# Fitting a nanobody to a CIAO1 homolog

An exposed strand offers backbone groups that need hydrogen-bond partners, while aromatic rings and prolines are best covered by nonpolar side chains of matching shape. This site poses both problems. It belongs to the cytosolic iron-sulfur protein assembly protein CIAO1 homolog from Pentapetalae, and the binder is a 117-residue nanobody. Every structure and binding effect here is computed, not measured.

Target sequence, possibly a single domain: MENSDCEAQFAEGNIELKELQTLEGHTDRVWSVAWKPGSAAAPPTLSSCSGDKTIRIWQMNPSTGLFHCKEVLDETHTRTVRSCAWSPNGEFLATASFDATTAIWKQVGDEYEVVTTLEVLCY

Starting nanobody: QLQLVESGGGLVQAGGSLRLSCTASGSAAMMGWFRQGPGKEREFVAVITVAGGSTYYVDSVKGRFTISRDNAKNTLYLQMNSLKSEDTAVYYCAAWLLSGSSLYIYWGKGTRVTVSS

Computed backbone of the complex, before any changes:
């Protein structure tokens, strides 16, 4: 399915070229986007975290440069997910939430599973 | 609005090198290069994250192309070595900005690279 803004985008000479892709699915503010490192065998992958209490995993379609949602990480955090960060080798994703926890996710095949939840014991 | 201005394209002999530059008018979360060869669809070449500097390349350019960024100048580079005729294409700079739930992809107008035998 073609993005509605994609036609003839590159025919415009000195005009600023812009494509809009709405990250469909998040129902509240997206606070952070993080690039998955070390993914040499797969197209670029991003994570996004949101006030809707979810994280979404997006993968770029190499033909278009547009990202499609590959997975929704939900039913774990009970409040806004404020930030997400990948481990240096991309094996783990950490997601920090206003519910005073950080969840650690591991990729198992094409899916992500919570392997531990860390409670933030700050005051 | 983010503006992207590419430079550095040209005619080069097979086996040669070129360095492409892309100057951005502002900050982005990620920047990258795509290319479109004659009669082909646009294809991904390389990306770099602005924070952290993580890179990813399409297999056909690994070991020959290096993406890098000068954060102080908001300038993206693509060092292309060992060029082949199949690298002939218009090379486009891309930048991704996130505003709320909207992902904006800004494109430069492209710079032409022609690799002759």

Numbering runs sequentially along each chain and follows no antibody scheme. At the start, binder residues 101, 103, 105 and 107 pair backbone to backbone with target Leu23, Gln21, Glu19 and Leu17. Other binder side chains meet target Trp35, the loop from Lys36 to Pro44, and the surface around Met60 and Phe67. All mutations are in the binder, and each candidate is compared with the parent, the best design so far.

## Ser54 to Leu

Is Ser54 to Leu likely to strengthen binding? No, it is predicted to be about neutral. Serine only grazes target Pro37, whereas leucine rests against Pro37 and Gly38. The added contact brings no clear benefit, so serine stays.

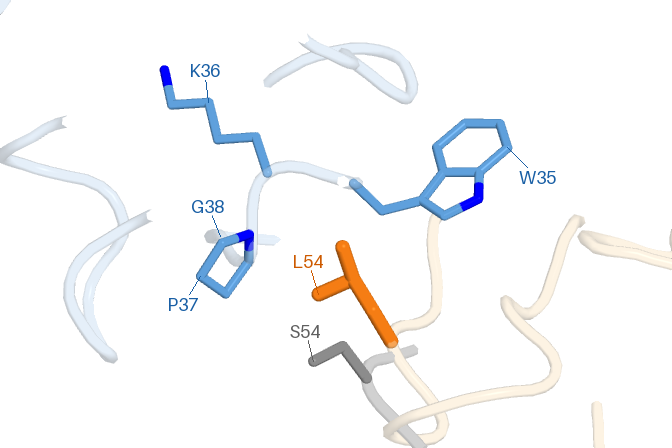
Ser54 to Leu near target Trp35 through Gly38, with the old side chain gray, the new one orange and target residues blue. Only one of the repeated predictions is pictured each time, with dashes for its possible hydrogen bonds; the discussion ignores those that don't recur across predictions.

## Gly52 to Phe

What would you expect from Gly52 to Phe? Expect stronger binding. Glycine has no lasting contact, but the new ring lies against target Pro37. Aromatic faces suit proline rings, which probably outweighs binder Trp96 losing touch with target Phe67. Phe52 is carried forward.

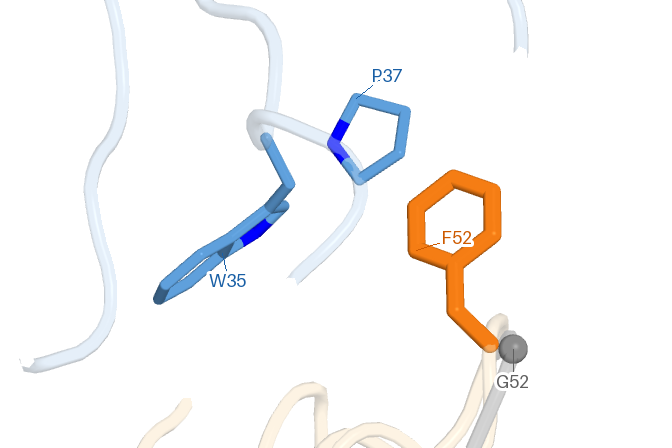
Gly52 to Phe beside target Trp35 and Pro37, with the old binder laid onto the new pose.

## Ser101 to Ile

How does the Ser101 to Ile candidate compare with its parent? It is predicted to bind more tightly. Isoleucine keeps the backbone bond to target Leu23 and the contact with Val30, and adds Thr22. Its branched hydrocarbon plausibly covers these small side chains better than serine can. Binder Phe52 also reaches target Trp35, and this candidate becomes the parent.

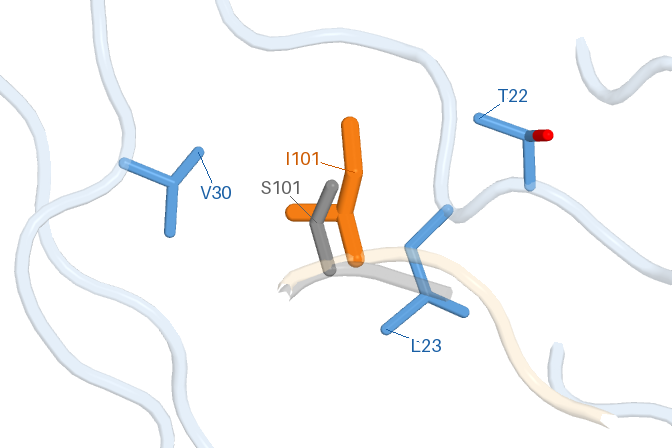
Ser101 to Ile among target Thr22, Leu23 and Val30.

## Ser54 to Arg, Gly100 to His, Ile101 to Ala

If you can afford only improvements, does Ser54 to Arg with Gly100 to His and Ile101 to Ala qualify? No, predicted binding falls sharply. Arginine trades serine's hold on target Gly38 for hydrogen bonds elsewhere along that loop's backbone. Histidine, like glycine, hardly meets target Val33, and alanine gives up target Thr22. Lost nonpolar cover may contribute, but no single mutation can be blamed.

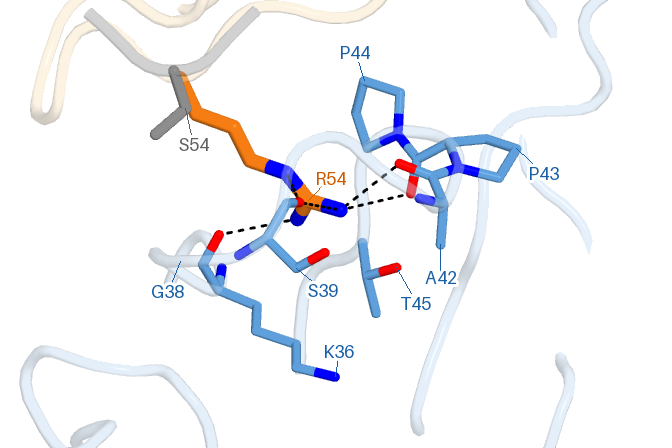
Ser54 to Arg against the target loop, including Lys36, Gly38, Ser39, Ala42 and Pro43.

## Phe52 to Gly, Ser54 to Asp, Ile101 to Ser

Does combining Phe52 to Gly, Ser54 to Asp and Ile101 to Ser improve or spoil binding? It is predicted to spoil it badly. Position 52 lets go of target Trp35 and Pro37, and position 101 of target Thr22. Aspartate keeps the hydrogen bond to target Gly38 and touches Pro37. Undoing both earlier gains is the likely cause, though the new charge may share in it.

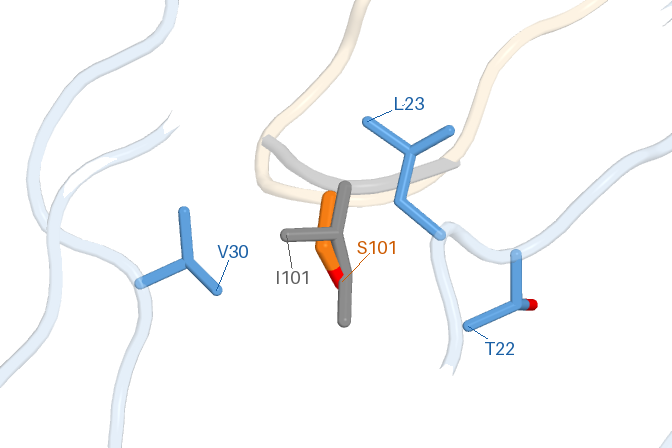
Ile101 to Ser beside target Thr22, Leu23 and Val30.

## Leu103 to Ile

Is Leu103 to Ile likely to tighten binding? No, it is predicted to weaken it. Both isomers touch target Phe67, but isoleucine leans on Leu20 and Leu23 instead of Gln21 and adds a backbone bond to Leu20. The nanobody shifts, and its Ala29 and Phe52 leave target Trp35 as its Leu98 arrives there. That rearrangement may cost more than the local contacts return.

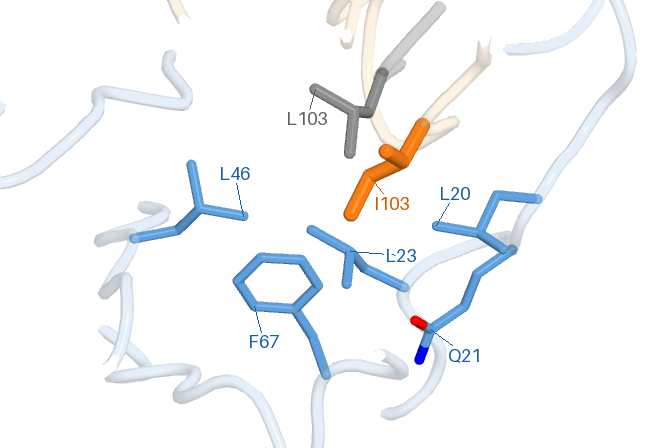
Leu103 to Ile among target Leu20, Gln21, Leu23, Leu46 and Phe67.

## Gly100 to Tyr

What should follow from Gly100 to Tyr? Expect roughly unchanged binding. Glycine merely brushes target Val33, while tyrosine covers target Val30 and hydrogen-bonds to its backbone. The contacts do not explain the lack of gain, and glycine stays.

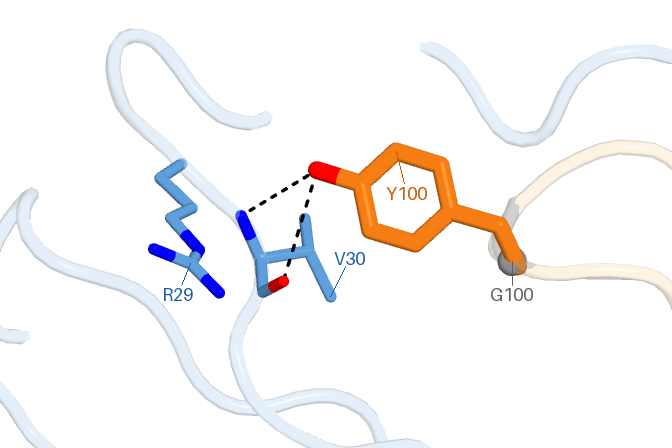
Gly100 to Tyr next to target Arg29 and Val30.

## Trp96 to His

How does Trp96 to His fare against the parent? Its modelled binding is far weaker. Tryptophan lies against target Met60 and Gly65 and hydrogen-bonds to the Gly65 backbone. The smaller histidine only skims target Leu20. The binder moves, and its Ile105 loses the backbone pairing with target Glu19, suggesting that the large indole helps seat the whole interface.

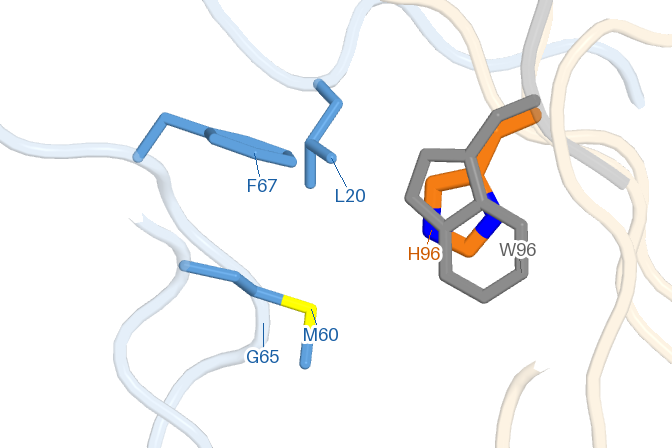
Trp96 to His with target Leu20, Met60, Gly65 and Phe67.

## Thr55 to Gln

Does Thr55 to Gln earn a place on a budget reserved for gains? No, computed binding is about flat. Both side chains scarcely reach target Ser39 and Ala40, so there is probably little to gain or lose.

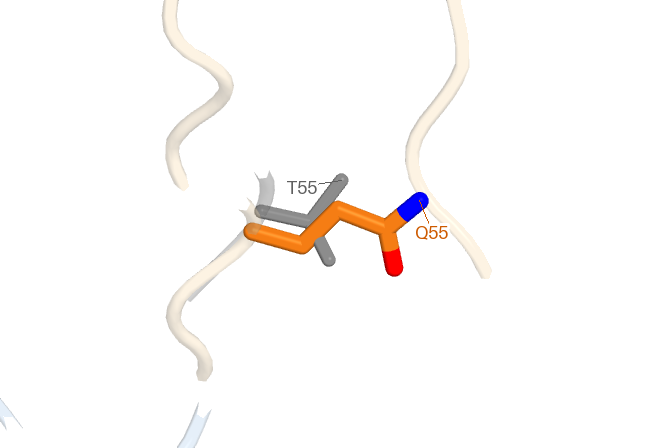
Thr55 to Gln, with no target residue close enough to be drawn.

## Met30 to Phe

Does Met30 to Phe help or harm binding? The prediction is that it harms it. The ring keeps methionine's contacts with target Trp35, Pro44 and Phe67 and adds Met60. However, binder Phe52 loses target Trp35, and binder Ile105 loses target Gly65. A rigid ring may crowd a space that a flexible chain fills comfortably.

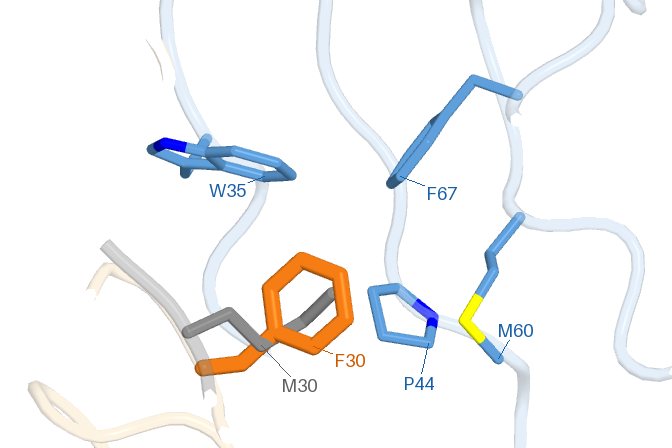
Met30 to Phe among target Trp35, Pro44, Met60 and Phe67.

## Met30 to Tyr, Trp96 to Thr, Ile105 to Asn

Are Met30 to Tyr, Trp96 to Thr and Ile105 to Asn together likely to strengthen binding? No, they are predicted to weaken it greatly. Tyrosine drops target Phe67, and threonine keeps none of tryptophan's contacts. Asparagine forfeits the backbone bond to target Glu19 and the packing against Gly65 and Leu66. Losing tryptophan is a plausible cause, given the histidine candidate, but the effects cannot be separated.

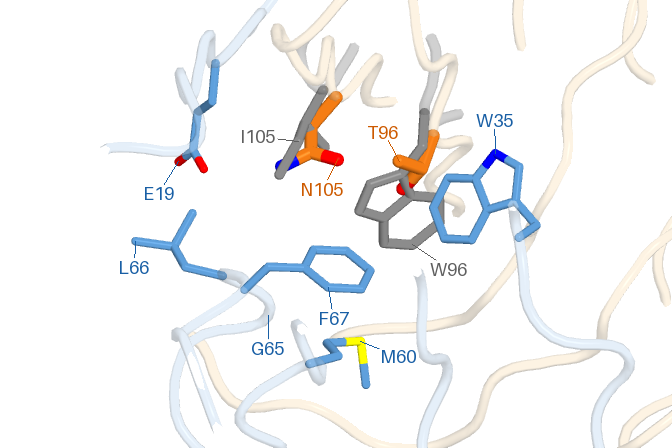
Ile105 to Asn and Trp96 to Thr near target Glu19, Trp35, Met60 and Gly65 through Phe67.

## Phe52 to Val, Ser54 to Phe, Tyr106 to Phe

What would you expect of Phe52 to Val, Ser54 to Phe and Tyr106 to Phe combined? Expect weaker binding. Valine loses target Trp35 and Pro37. Phe54 covers target Pro37 and Gly38 without serine's hydrogen bond, and either ring at 106 rests on target Lys18. In this combination, a ring at 54 apparently cannot replace the one at 52.

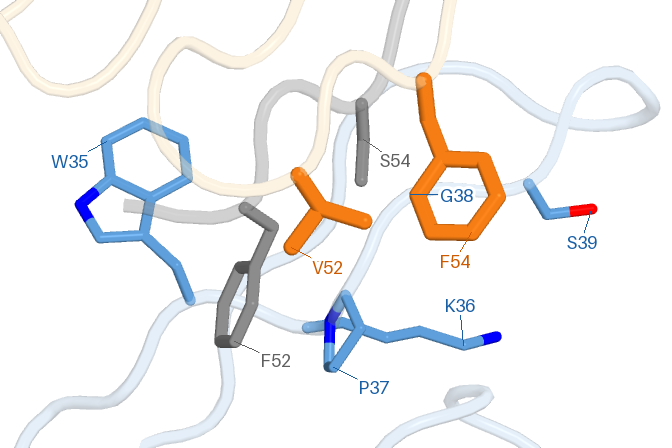
Ser54 to Phe and Phe52 to Val along target Trp35 through Ser39.

## Ala29 to Asp

How does Ala29 to Asp bind relative to the parent? It is predicted to bind more tightly. Both residues touch target Trp35, which binder Leu98 now also reaches, while binder Leu103 and Ile105 shed packing against target Gln21 and Gly65. No salt bridge appears, so the reason for the gain is unclear. Asp29 joins the parent.

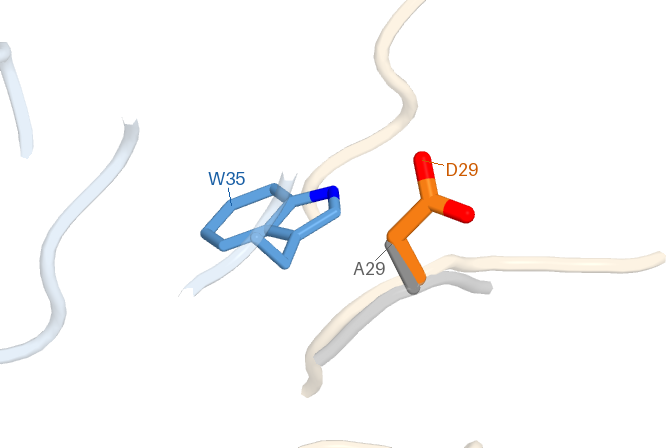
Ala29 to Asp beside target Trp35.

## Leu103 to Ile with Asp29 present

Does Leu103 to Ile qualify as an improvement on this parent? No, predicted binding stays about level. Isoleucine keeps the backbone bond to target Gln21 and the contact with Phe67, exchanging Trp35 for Leu23. Leucine stays, but the comparison suggests that the earlier penalty depended on the surrounding residues and the shift in pose.

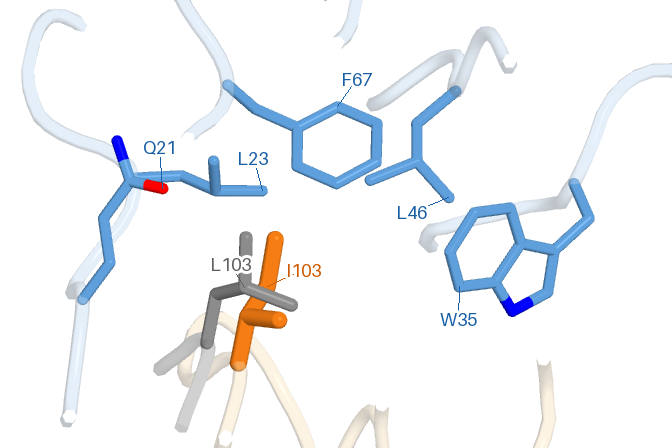
Leu103 to Ile among target Gln21, Leu23, Trp35, Leu46 and Phe67.

## Ser102 to Lys

Does Ser102 to Lys improve or spoil binding? In the model it seems to do neither. Serine hardly reaches target Leu20 and Gln21. Lysine lies against Leu20, but its charge finds no partner, which may limit its value.

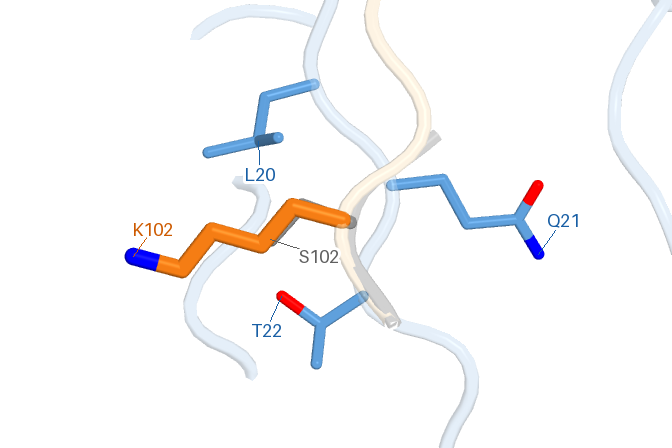
Ser102 to Lys beside target Leu20, Gln21 and Thr22.

## Tyr56 to Val

Is Tyr56 to Val likely to give a firmer hold? No, a weaker one is predicted. Tyrosine spans target Ala41, Ala42 and Pro43, whereas valine meets Pro43, Pro44, Met60 and Pro62 in a shifted pose. Binder Ser54 also loses target Gly38. The broad ring probably helps keep the nanobody aligned with this loop.

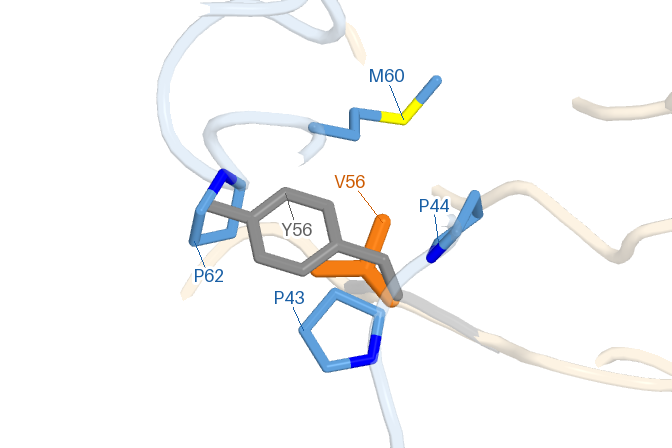
Tyr56 to Val near target Pro43, Pro44, Met60 and Pro62, with the old binder laid onto the new pose.

## Met30 to Leu, Thr49 to Ile, Ile105 to Leu

What should come of Met30 to Leu, Thr49 to Ile and Ile105 to Leu? Expect stronger binding. Leu30 keeps methionine's partners, and Ile49 reaches target Pro44 where threonine has no stable contact. Leu105 retains the backbone bond to target Glu19 and adds packing against Glu19 and Gly65. Binder Leu98 also gains target Leu46. A closer nonpolar fit is the likely reason, though no mutation can be credited alone. All three are carried forward.

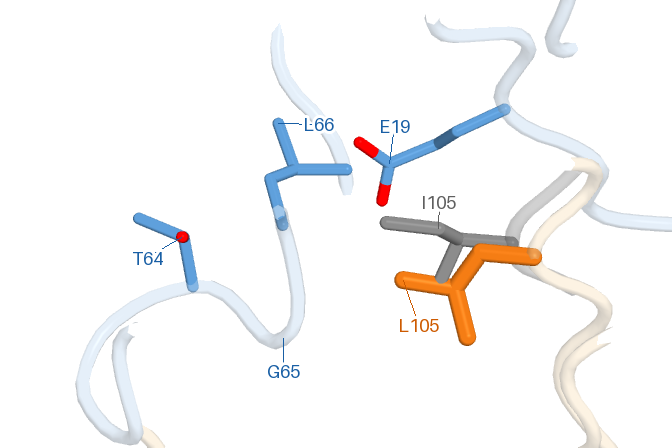
Ile105 to Leu among target Glu19, Thr64, Gly65 and Leu66.

## Ile49 to Tyr

How does Ile49 to Tyr compare with this parent? It is predicted to bind about as well. Tyrosine keeps target Pro44, adds Gly38 and hydrogen-bonds to the backbone of Lys36 and Thr45. Binder Leu30 and Leu98 lose target Phe67 and Leu46 respectively, perhaps cancelling the benefit. Isoleucine stays.

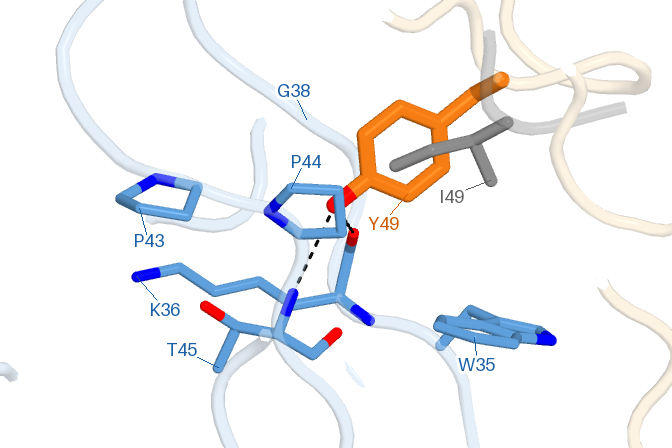
Ile49 to Tyr near target Trp35, Lys36, Gly38 and Pro43 through Thr45.

## Thr55 to Asp

Is Thr55 to Asp worth making if only gains count? No, computed binding is essentially flat. Threonine skims target Ser39 and Ala40, and aspartate only Ala40. As with glutamine, the position seems too peripheral to matter.

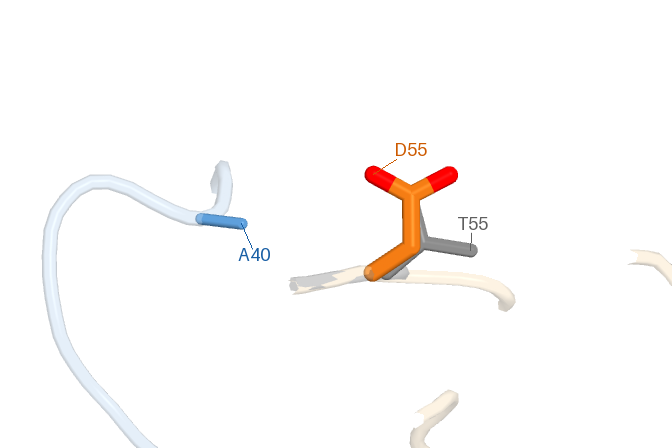
Thr55 to Asp near target Ala40.

## What this target wants from a binder

The best design carries Ala29 to Asp, Met30 to Leu, Thr49 to Ile, Gly52 to Phe, Ser101 to Ile and Ile105 to Leu. It is predicted to bind far better than the starting nanobody, with a confidently modelled interface.

Final sequence: QLQLVESGGGLVQAGGSLRLSCTASGSADLMGWFRQGPGKEREFVAVIIVAFGSTYYVDSVKGRFTISRDNAKNTLYLQMNSLKSEDTAVYYCAAWLLSGISLYLYWGKGTRVTVSS

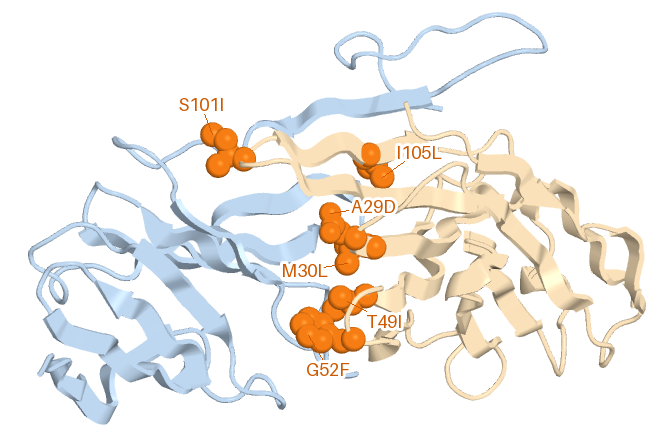
The final complex, with the target pale blue, the binder pale orange and side chains that differ from the start as orange spheres.

The predictions favor backbone pairing from binder positions 101, 103, 105 and 107 to the target stretch from Leu17 to Leu23, with isoleucine, leucine, leucine and tryptophan supplying nonpolar cover. They also favor large aromatics on the binder: Trp96 against target Met60 and Gly65, Phe52 against target Trp35 and Pro37, and Tyr56 along target Ala41 to Pro43. Around target Trp35 and Pro44, they favor aspartate at binder position 29, an aliphatic chain at 30, and isoleucine or tyrosine at 49.

They disfavor shrinking binder residues 52, 56 or 96, placing a ring at 30, and mutations that shift the pose. Extra contacts from binder positions 54, 100 and 102, or polar swaps at 55, bring no predicted gain on their own.